User: The target is a bacterial Zn-ribbon domain-containing OB-fold protein, possibly just one domain of it.

Target sequence: MERWVYPTTGLRPEDIEQGRVLTTRAPLRGEYAWDAGVAVGRFLAELKNGRLIGRRCRSCGRVMIPPRMFCEQCFRPTDEWVPLADTGTVITFSVCTISWDMRRLEVPEVPAVIAIDGASPGMGILHKLGEVGQTLEEILQRVRVGMRVQAVWKPPHEREGAITDIRYFRPLEA

Starting minibinder: GHYSEEDMARLEALAREIAEEFRRNGPDADDDPDLRDLMQKFIDVAKSMGMSPYDAENFLEFFFSQ

This is the structural model for those sequences.
């Protein structure tokens, strides 16, 4: 399922299979952050502070990320903000060696869907993996579904309230 | 499309009230019980019309972008 204004479902299988370099949606300008709805606007603002947050529905207990104004399962308003970790689990990924404009990438890109710790199953953030190798072979040996990862954030002065305030997710070392 | 003019007018009126309440309260709007009451009324109307949660939220978000 795909949302028009908000990246609630994010990555489509077609986008992965075609090897396109997927980016998060363009950052909302600060002036328009609240025009995108209360839940999404605050989610973006908390990214600037290096934090991930979701919304909980008290009826079914689902914790949604990105947060939503309505619980789709219960069809009622969501109830409360939930601070979430910046760690998670890779639930799908692709390895891209050619960009969407047919340029050969010097280092392959690895778009992935990350299930954030504390959010309910079936939700995640579309982003990319980093520190996972320099060549296709290294990356395929290192990256796997179920892999544990952690966000690598831009320094505070570079953040703009966008999902790209996270540079990438790296393997979480034990 | 599939909805009566009366139902759409009710839904639109509530969507406008929600948008106005949000503008009055700014970043703290999600703590506002009046806003929550309006959102519940909006949802009740949308349910009575047979809208999905997805379509109802998309309709409401249109009014936030104006």
């Amino acid at each position: 399922m795909e949302r028009w204004v908000y990246p609630t479902t994010g990555l489509r299988p077609e986008d992965i299979e075609q090897g396109r370099v997927l980016t998060t949606r363009a950052p909302l300008r600060g002036e328009y952050a609240w025009d995108a709805g209360v839940a999404v606007g605050r989610f973006l603002a908390e990214l600037k502070n290096g934090r991930l947050i979701g919304r909980r529905c008290r009826s079914c207990g689902r914790v949604m990320i990105p947060p939503r104004m309505f619980c789709e399962q219960c069809f009622r308003p969501t109830d409360e903000w939930v601070p979430l970790a910046d760690t998670g689990t890779v639930i799908t990924f692709s390895v891209c060696t050619i960009s969407w404009d047919m340029r050969r990438l010097e280092v392959p890109e690895v778009p992935a869907v990350i299930a954030i710790d504390g959010a309910s199953p079936g939700m995640g953030i579309l982003h990319k993996l980093g520190e996972v190798g320099q060549t296709l072979e290294e990356i395929l040996q290192r990256v796997r579904v179920g892999m544990r990862v952690q966000a690598v954030w831009k320094p505070p002065h570079e953040r703009e309230g966008a999902i790209t305030d996270i540079r990438y997710f790296r393997p979480l070392e034990a | 499309g599939h909805y009566s003019e009366e139902d759409m007018a009710r839904l639109e009126a509530l969507a406008r009230e929600i948008a106005e309440e949000f503008r009055r309260n700014g970043p703290d709007a999600d703590d506002d019980p009046d806003l929550r009451d309006l959102m519940q009324k909006f949802i009740d109307v949308a349910k009575s019309m047979g809208m999905s949660p997805y379509d109802a939220e998309n309709f409401l978000e249109f009014f936030f972008s104006q």

What is the site like?

Advisor: It is largely loops, with hydrophobic target residues Met69, Phe70, Phe75 and Pro77 near charged Arg55, Arg68, Arg76 and Asp79, plus Val38 from a helix. All structures and binding outcomes here are computed, not measured.

User: Binder Ile43, in helix 3, rests against target Phe70, Phe75, Arg76 and Pro77. What does Ile43→Phe do?

Advisor: Predicted affinity falls, and no reliable pose emerges. The ring is probably too bulky for this space.

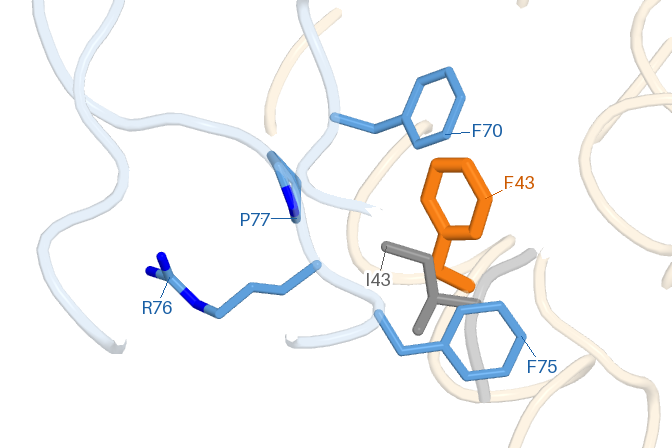
Ile43→Phe is shown with the old side chain gray, the new one orange, and target Phe70, Phe75, Arg76 and Pro77 blue. Only one of the repeated predictions is pictured each time, with dashes for its possible hydrogen bonds; the text follows the consensus of the predictions, so the two can differ.

User: What about Tyr54→Lys in helix 4, where the tyrosine touches target Arg3?

Advisor: Predicted affinity is about the same, so the starting design stays. Lys54 only grazes target Glu72, and the pose shifts. The Arg3 contact seems dispensable.

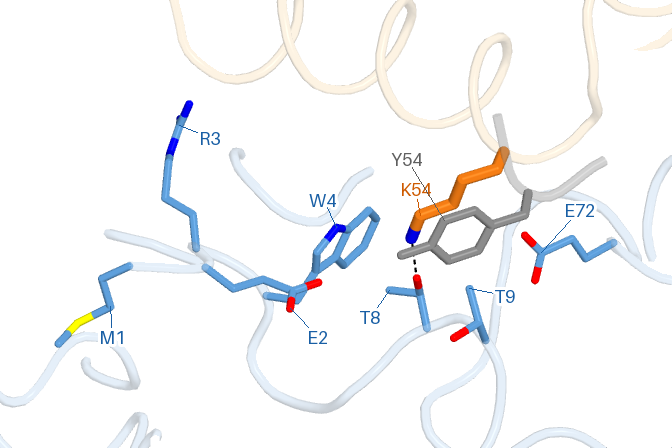
Tyr54→Lys is shown with target Arg3, Trp4 and Glu72.

User: Binder Leu60, in helix 4, lies against target Met69 and Phe70. How does Leu60→Ala fare?

Advisor: It is predicted to destabilize the complex. The binder cannot be placed reliably, perhaps because alanine leaves a gap over those hydrophobic residues.

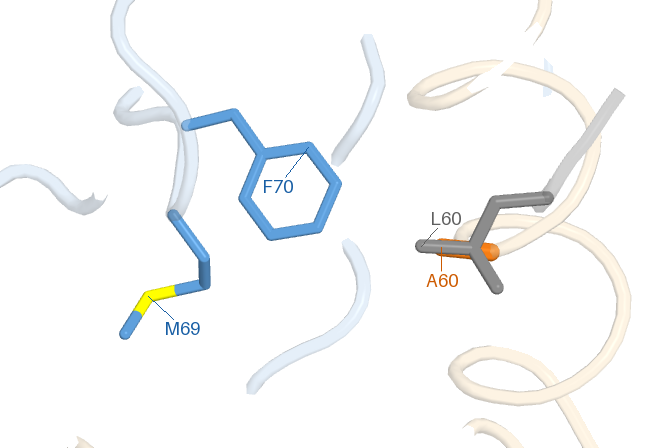
Leu60→Ala appears beside target Met69 and Phe70.

User: What about Asp30→Gln + Ser65→Gly? Asp30, in helix 2, forms a salt bridge with target Arg55 and a hydrogen bond with Trp81; Ser65, in helix 4, brushes target Asp35.

Advisor: Predicted affinity rises, making this mutant the best design so far. Gln30 leans on target Arg55, binder Asp31 takes over the salt bridge, and binder Glu57 gains a hydrogen bond to the target's Phe70 backbone. Gly65 has no lasting contact, but neither substitution can be credited alone.

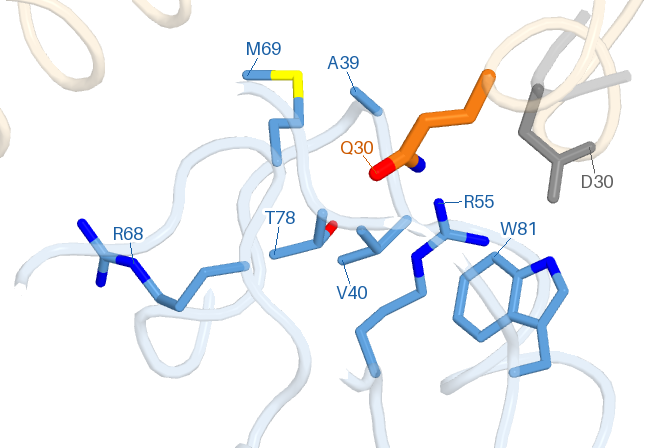
Asp30→Gln is shown near target Arg55 and Trp81.

User: Binder Phe42, in helix 3, meets target Phe70. What follows from Phe42→Ile?

Advisor: Predicted affinity drops sharply, with no dependable pose. A shorter, branched side chain probably cannot replace the contact between aromatic rings.

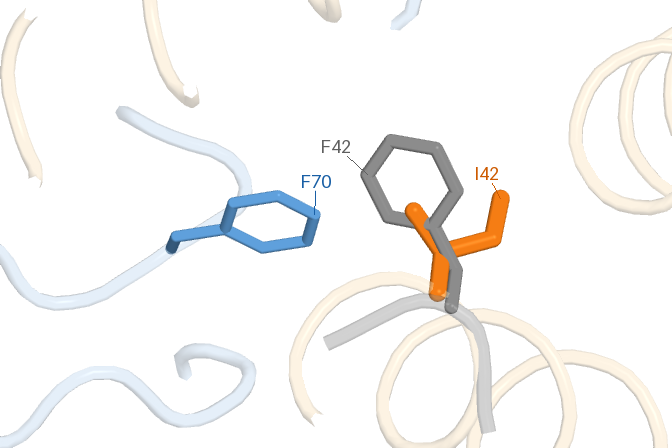
Phe42→Ile is laid onto the earlier pose beside target Phe70.

User: In helix 4, Tyr54 now touches target Arg68, and Ala56 touches target Phe75. What about Tyr54→Gly + Ala56→Glu?

Advisor: The modelled interface deteriorates. The binder sits differently, with Gly54 disengaged and Glu56 pairing with target Lys128 near the like-charged Glu109. Glycine may weaken the helix, or glutamate may suit the Phe75 surface poorly.

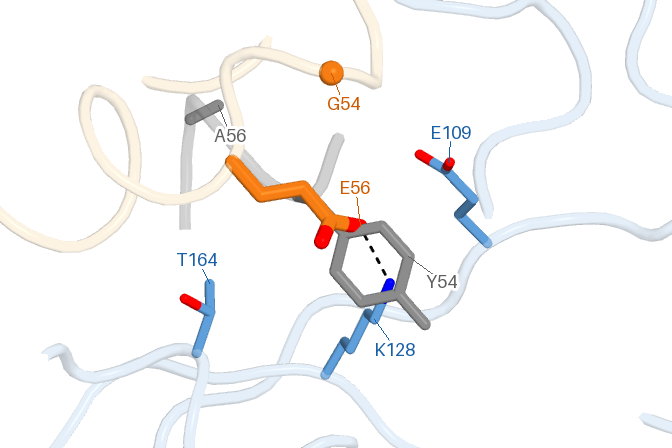
Tyr54→Gly + Ala56→Glu is shown near target Glu109 and Lys128, with the old binder laid onto the new pose.

User: And Pro27→Tyr in helix 2, where proline contacts target Arg42?

Advisor: Predicted affinity holds steady, and proline stays. Tyrosine meets the same arginine, apparently adding little.

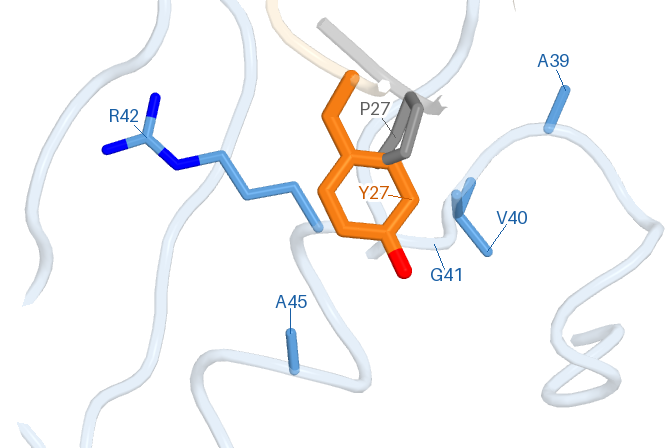
Pro27→Tyr appears beside target Arg42.

User: Binder Gln30 rests on target Arg55. What does Gln30→Arg do?

Advisor: It is predicted to destabilize the complex greatly. No trustworthy pose remains, plausibly because the two arginines repel.

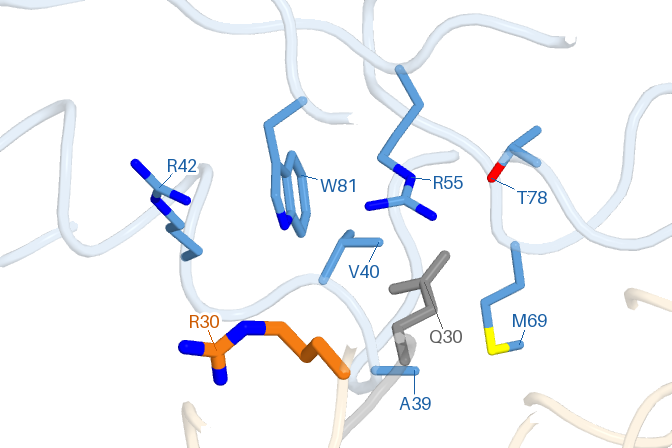
Gln30→Arg is laid onto the earlier pose near target Arg42, Arg55 and Trp81.

User: Binder Asn25, in helix 1, has no persistent target contact. What about Asn25→Arg?

Advisor: Predicted affinity increases, and this becomes the best design so far. Arg25 also lacks a steady partner, so its own contacts do not explain the gain. Elsewhere, binder Arg36 and Gln40 gain hydrogen bonds to the target backbone at Pro77 and Phe75, while binder Ile43 and Ala56 lose some packing.

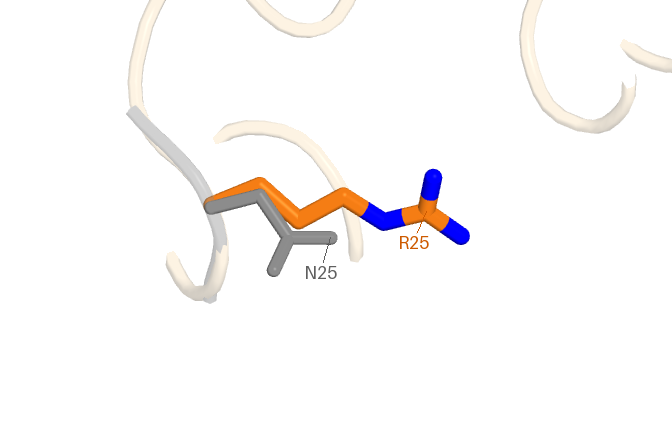
Asn25→Arg is shown with the old binder laid onto the new pose and no target residue close enough to draw.

User: Lys47 in helix 3 touches target Phe75, and Glu61 in helix 4 touches target Ala36 and Gly37. How does Lys47→Trp + Glu61→Tyr fare?

Advisor: Predicted affinity falls steeply, and the mutant has no convincing pose. Either large ring might crowd the interface.

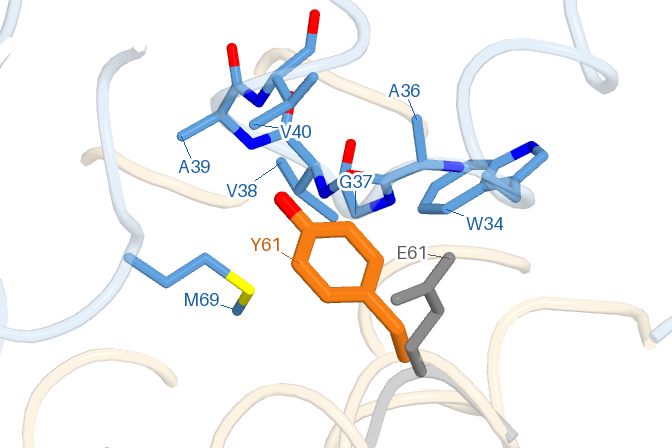
Glu61→Tyr is laid onto the earlier pose near target Trp34, Ala36 and Gly37.

User: Binder Arg36, in helix 3, pairs with target Asp79 and hydrogen-bonds to the Pro77 and Thr78 backbone, close to target Arg55 and Arg76. What about Arg36→Glu?

Advisor: The modelled interface deteriorates badly. Glu36 finds a salt bridge with target Arg58 but sits near the negative Asp79, and the backbone bonds vanish. Those costs likely outweigh any relief from neighboring positive charges.

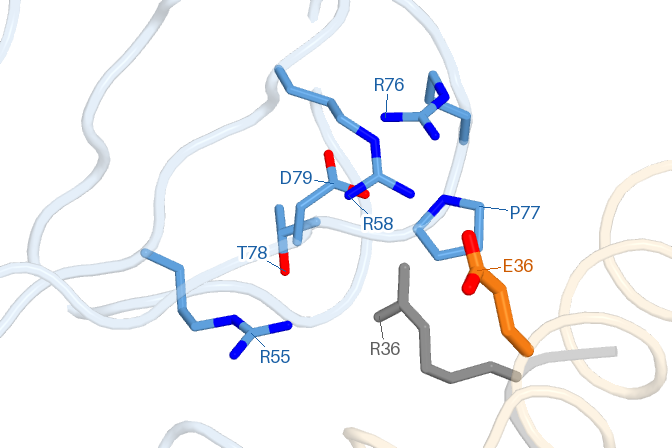
Arg36→Glu is shown with target Arg58, Pro77 and Asp79.

User: What does Gln30→Ile do, replacing the glutamine against target Arg55?

Advisor: It is predicted to stabilize the complex and is carried forward in the best design so far. Ile30 keeps the Arg55 contact and also reaches target Val38, suggesting that hydrophobic packing helps here.

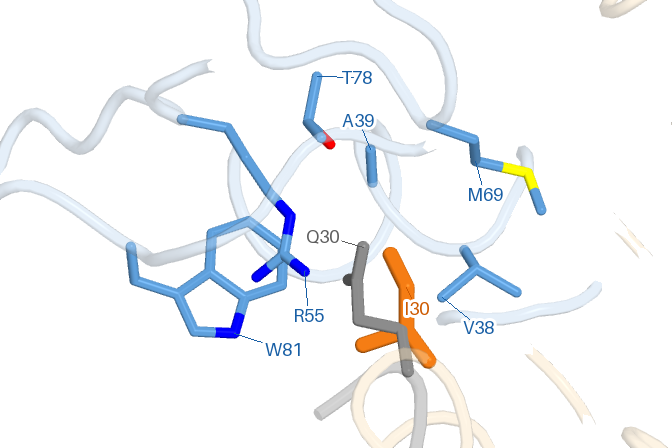
Gln30→Ile appears with target Val38 and Arg55.

User: And Arg36→Ile? The arginine still engages target Asp79 and the Thr78 backbone.

Advisor: Predicted affinity decreases. Ile36 lies against target Pro77, which probably cannot make up for the lost salt bridge and hydrogen bond.

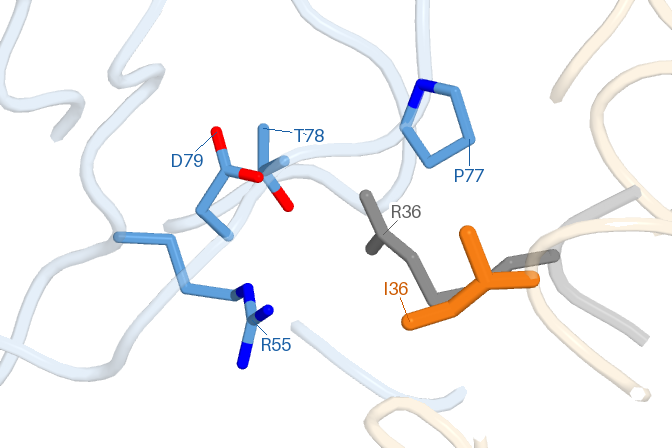
Arg36→Ile is shown beside target Pro77, Thr78 and Asp79.

User: Binder Met39, in helix 3, contacts target Met69, Phe70 and Pro77. What about Met39→Leu?

Advisor: There is little change in predicted affinity, so methionine stays. Leucine loses the Met69 contact but keeps Phe70 and Pro77, which seems sufficient.

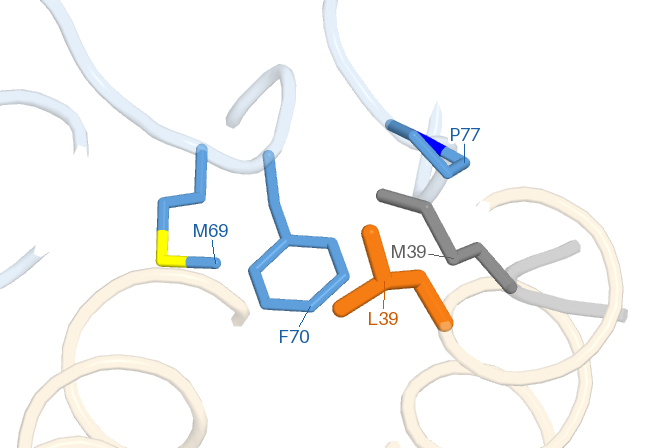
Met39→Leu appears with target Met69, Phe70 and Pro77.

User: In helix 4, Tyr54 touches target Gln18 and Arg68, while Phe64 covers target Gly37, Val38 and Met69. How does Tyr54→Phe + Phe64→Ile fare?

Advisor: Predicted affinity stays level, and neither substitution is kept. Phe54 meets target Arg68 and Glu72, and Ile64 meets target Trp34. The new contacts may offset the lost ones.

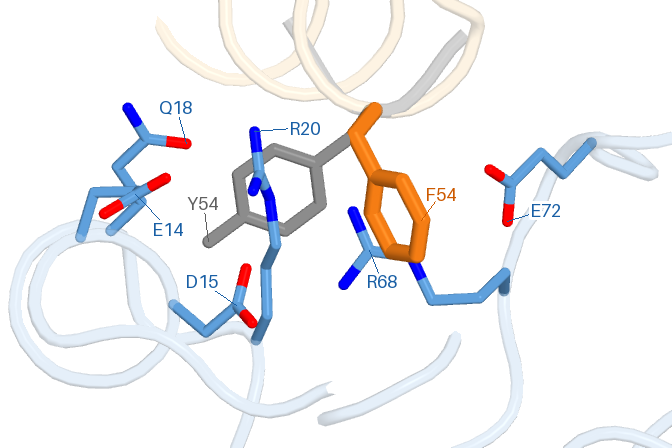
Tyr54→Phe is shown near target Gln18, Arg68 and Glu72.

User: Binder Glu57, in helix 4, forms a salt bridge with target Arg68 and hydrogen bonds to the Met69 and Phe70 backbone. What about Glu57→Trp?

Advisor: Predicted affinity plunges. Tryptophan still lies against target Met69 and Phe70 but makes none of those polar bonds, suggesting that the carboxylate is what matters.

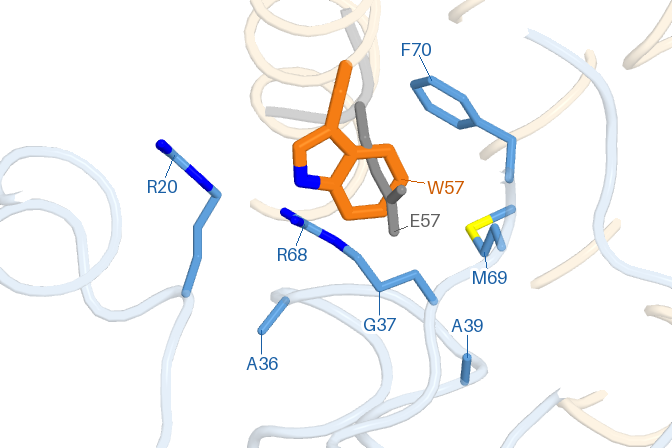
Glu57→Trp appears beside target Arg68, Met69 and Phe70.

User: Binder Ile43 now touches target Phe70 and Phe75. What does Ile43→Leu do?

Advisor: Predicted affinity barely moves, and isoleucine stays. Leucine contacts target Phe70, Arg76 and Pro77. A similarly sized aliphatic side chain apparently fits where phenylalanine does not.

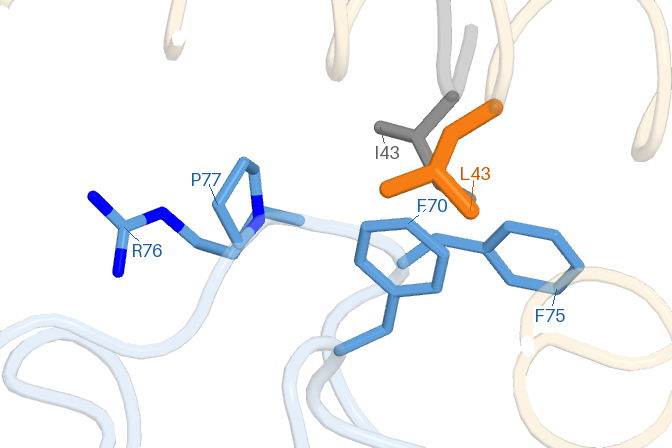
Ile43→Leu is shown with target Phe70, Phe75, Arg76 and Pro77.

User: And Phe22→Tyr in helix 1, where the ring meets target Val38 and Met69?

Advisor: The modelled interface deteriorates markedly. Tyr22 keeps Val38 but loses Met69. Its hydroxyl may be costly to bury in these nonpolar surroundings.

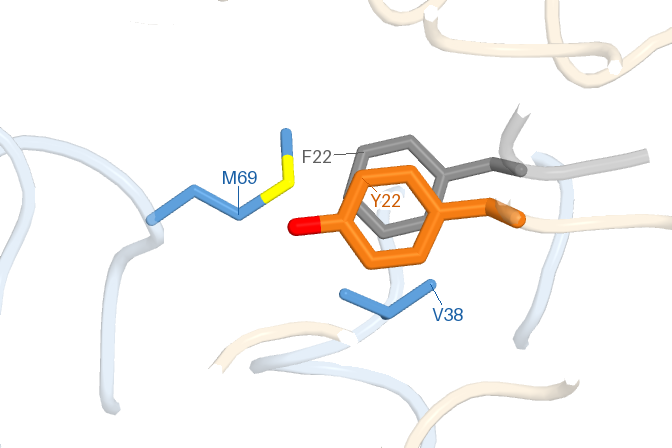
Phe22→Tyr appears beside target Val38 and Met69.

User: What about Ile30→Asp + Glu57→Trp? Ile30 touches target Val38 and Arg55, and Glu57 bonds to target Arg68 and the adjoining backbone.

Advisor: Predicted affinity decreases greatly. The pose shifts, Asp30 only skims target Arg55 and Trp81, and Trp57 rests on target Arg68 and Phe70. Losing Glu57's polar bonds could explain much of this, given the single mutant; Asp30's share is unclear.

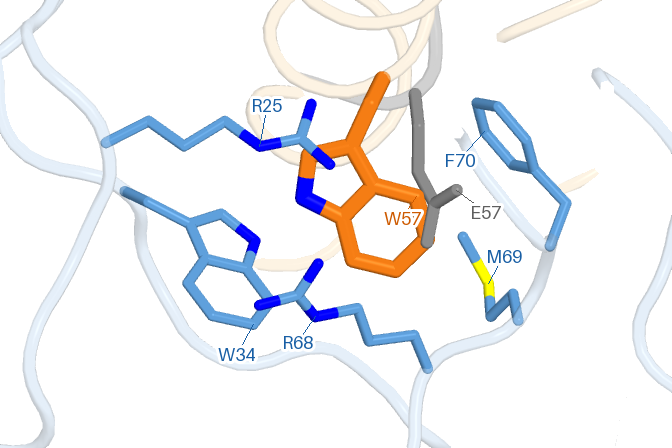
Glu57→Trp is shown near target Arg68, Met69 and Phe70, with the old binder laid onto the new pose.

User: Which design is best overall?

Advisor: The one carrying Asn25→Arg + Asp30→Ile + Ser65→Gly, whose predicted affinity is far above the starting design's.

Its sequence: GHYSEEDMARLEALAREIAEEFRRRGPDAIDDPDLRDLMQKFIDVAKSMGMSPYDAENFLEFFFGQ

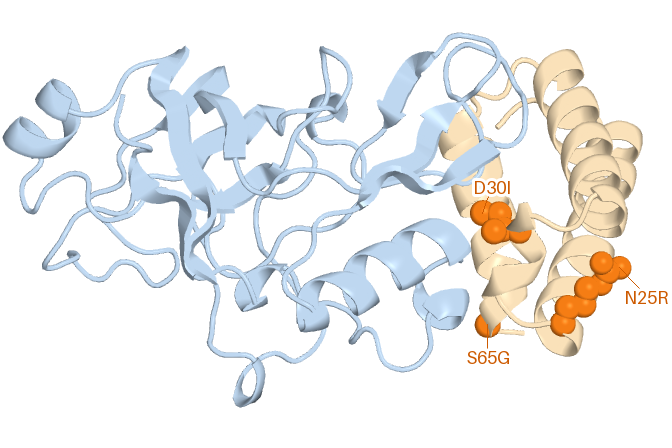
The final complex is shown with the target pale blue, the binder pale orange, and side chains that differ from the start as orange spheres.

User: What does this target want from a binder?

Advisor: The predictions favor a closely fitted hydrophobic face over target Val38, Met69, Phe70 and Phe75. On the binder, that means phenylalanine at 22 and 42, leucine at 60, isoleucine or leucine at 43, methionine or leucine at 39, and isoleucine at 30. They also favor two charged anchors: Arg36 for target Asp79 and the Thr78 backbone, and Glu57 for target Arg68 and the Met69 and Phe70 backbone. Binder positions 27 and 54 look more tolerant.

The predictions argue against replacing either anchor, shortening the side chains at 42 or 60, or introducing an aromatic ring at 43, a hydroxyl at 22, a positive charge at 30, or large rings at 47 and 61 together.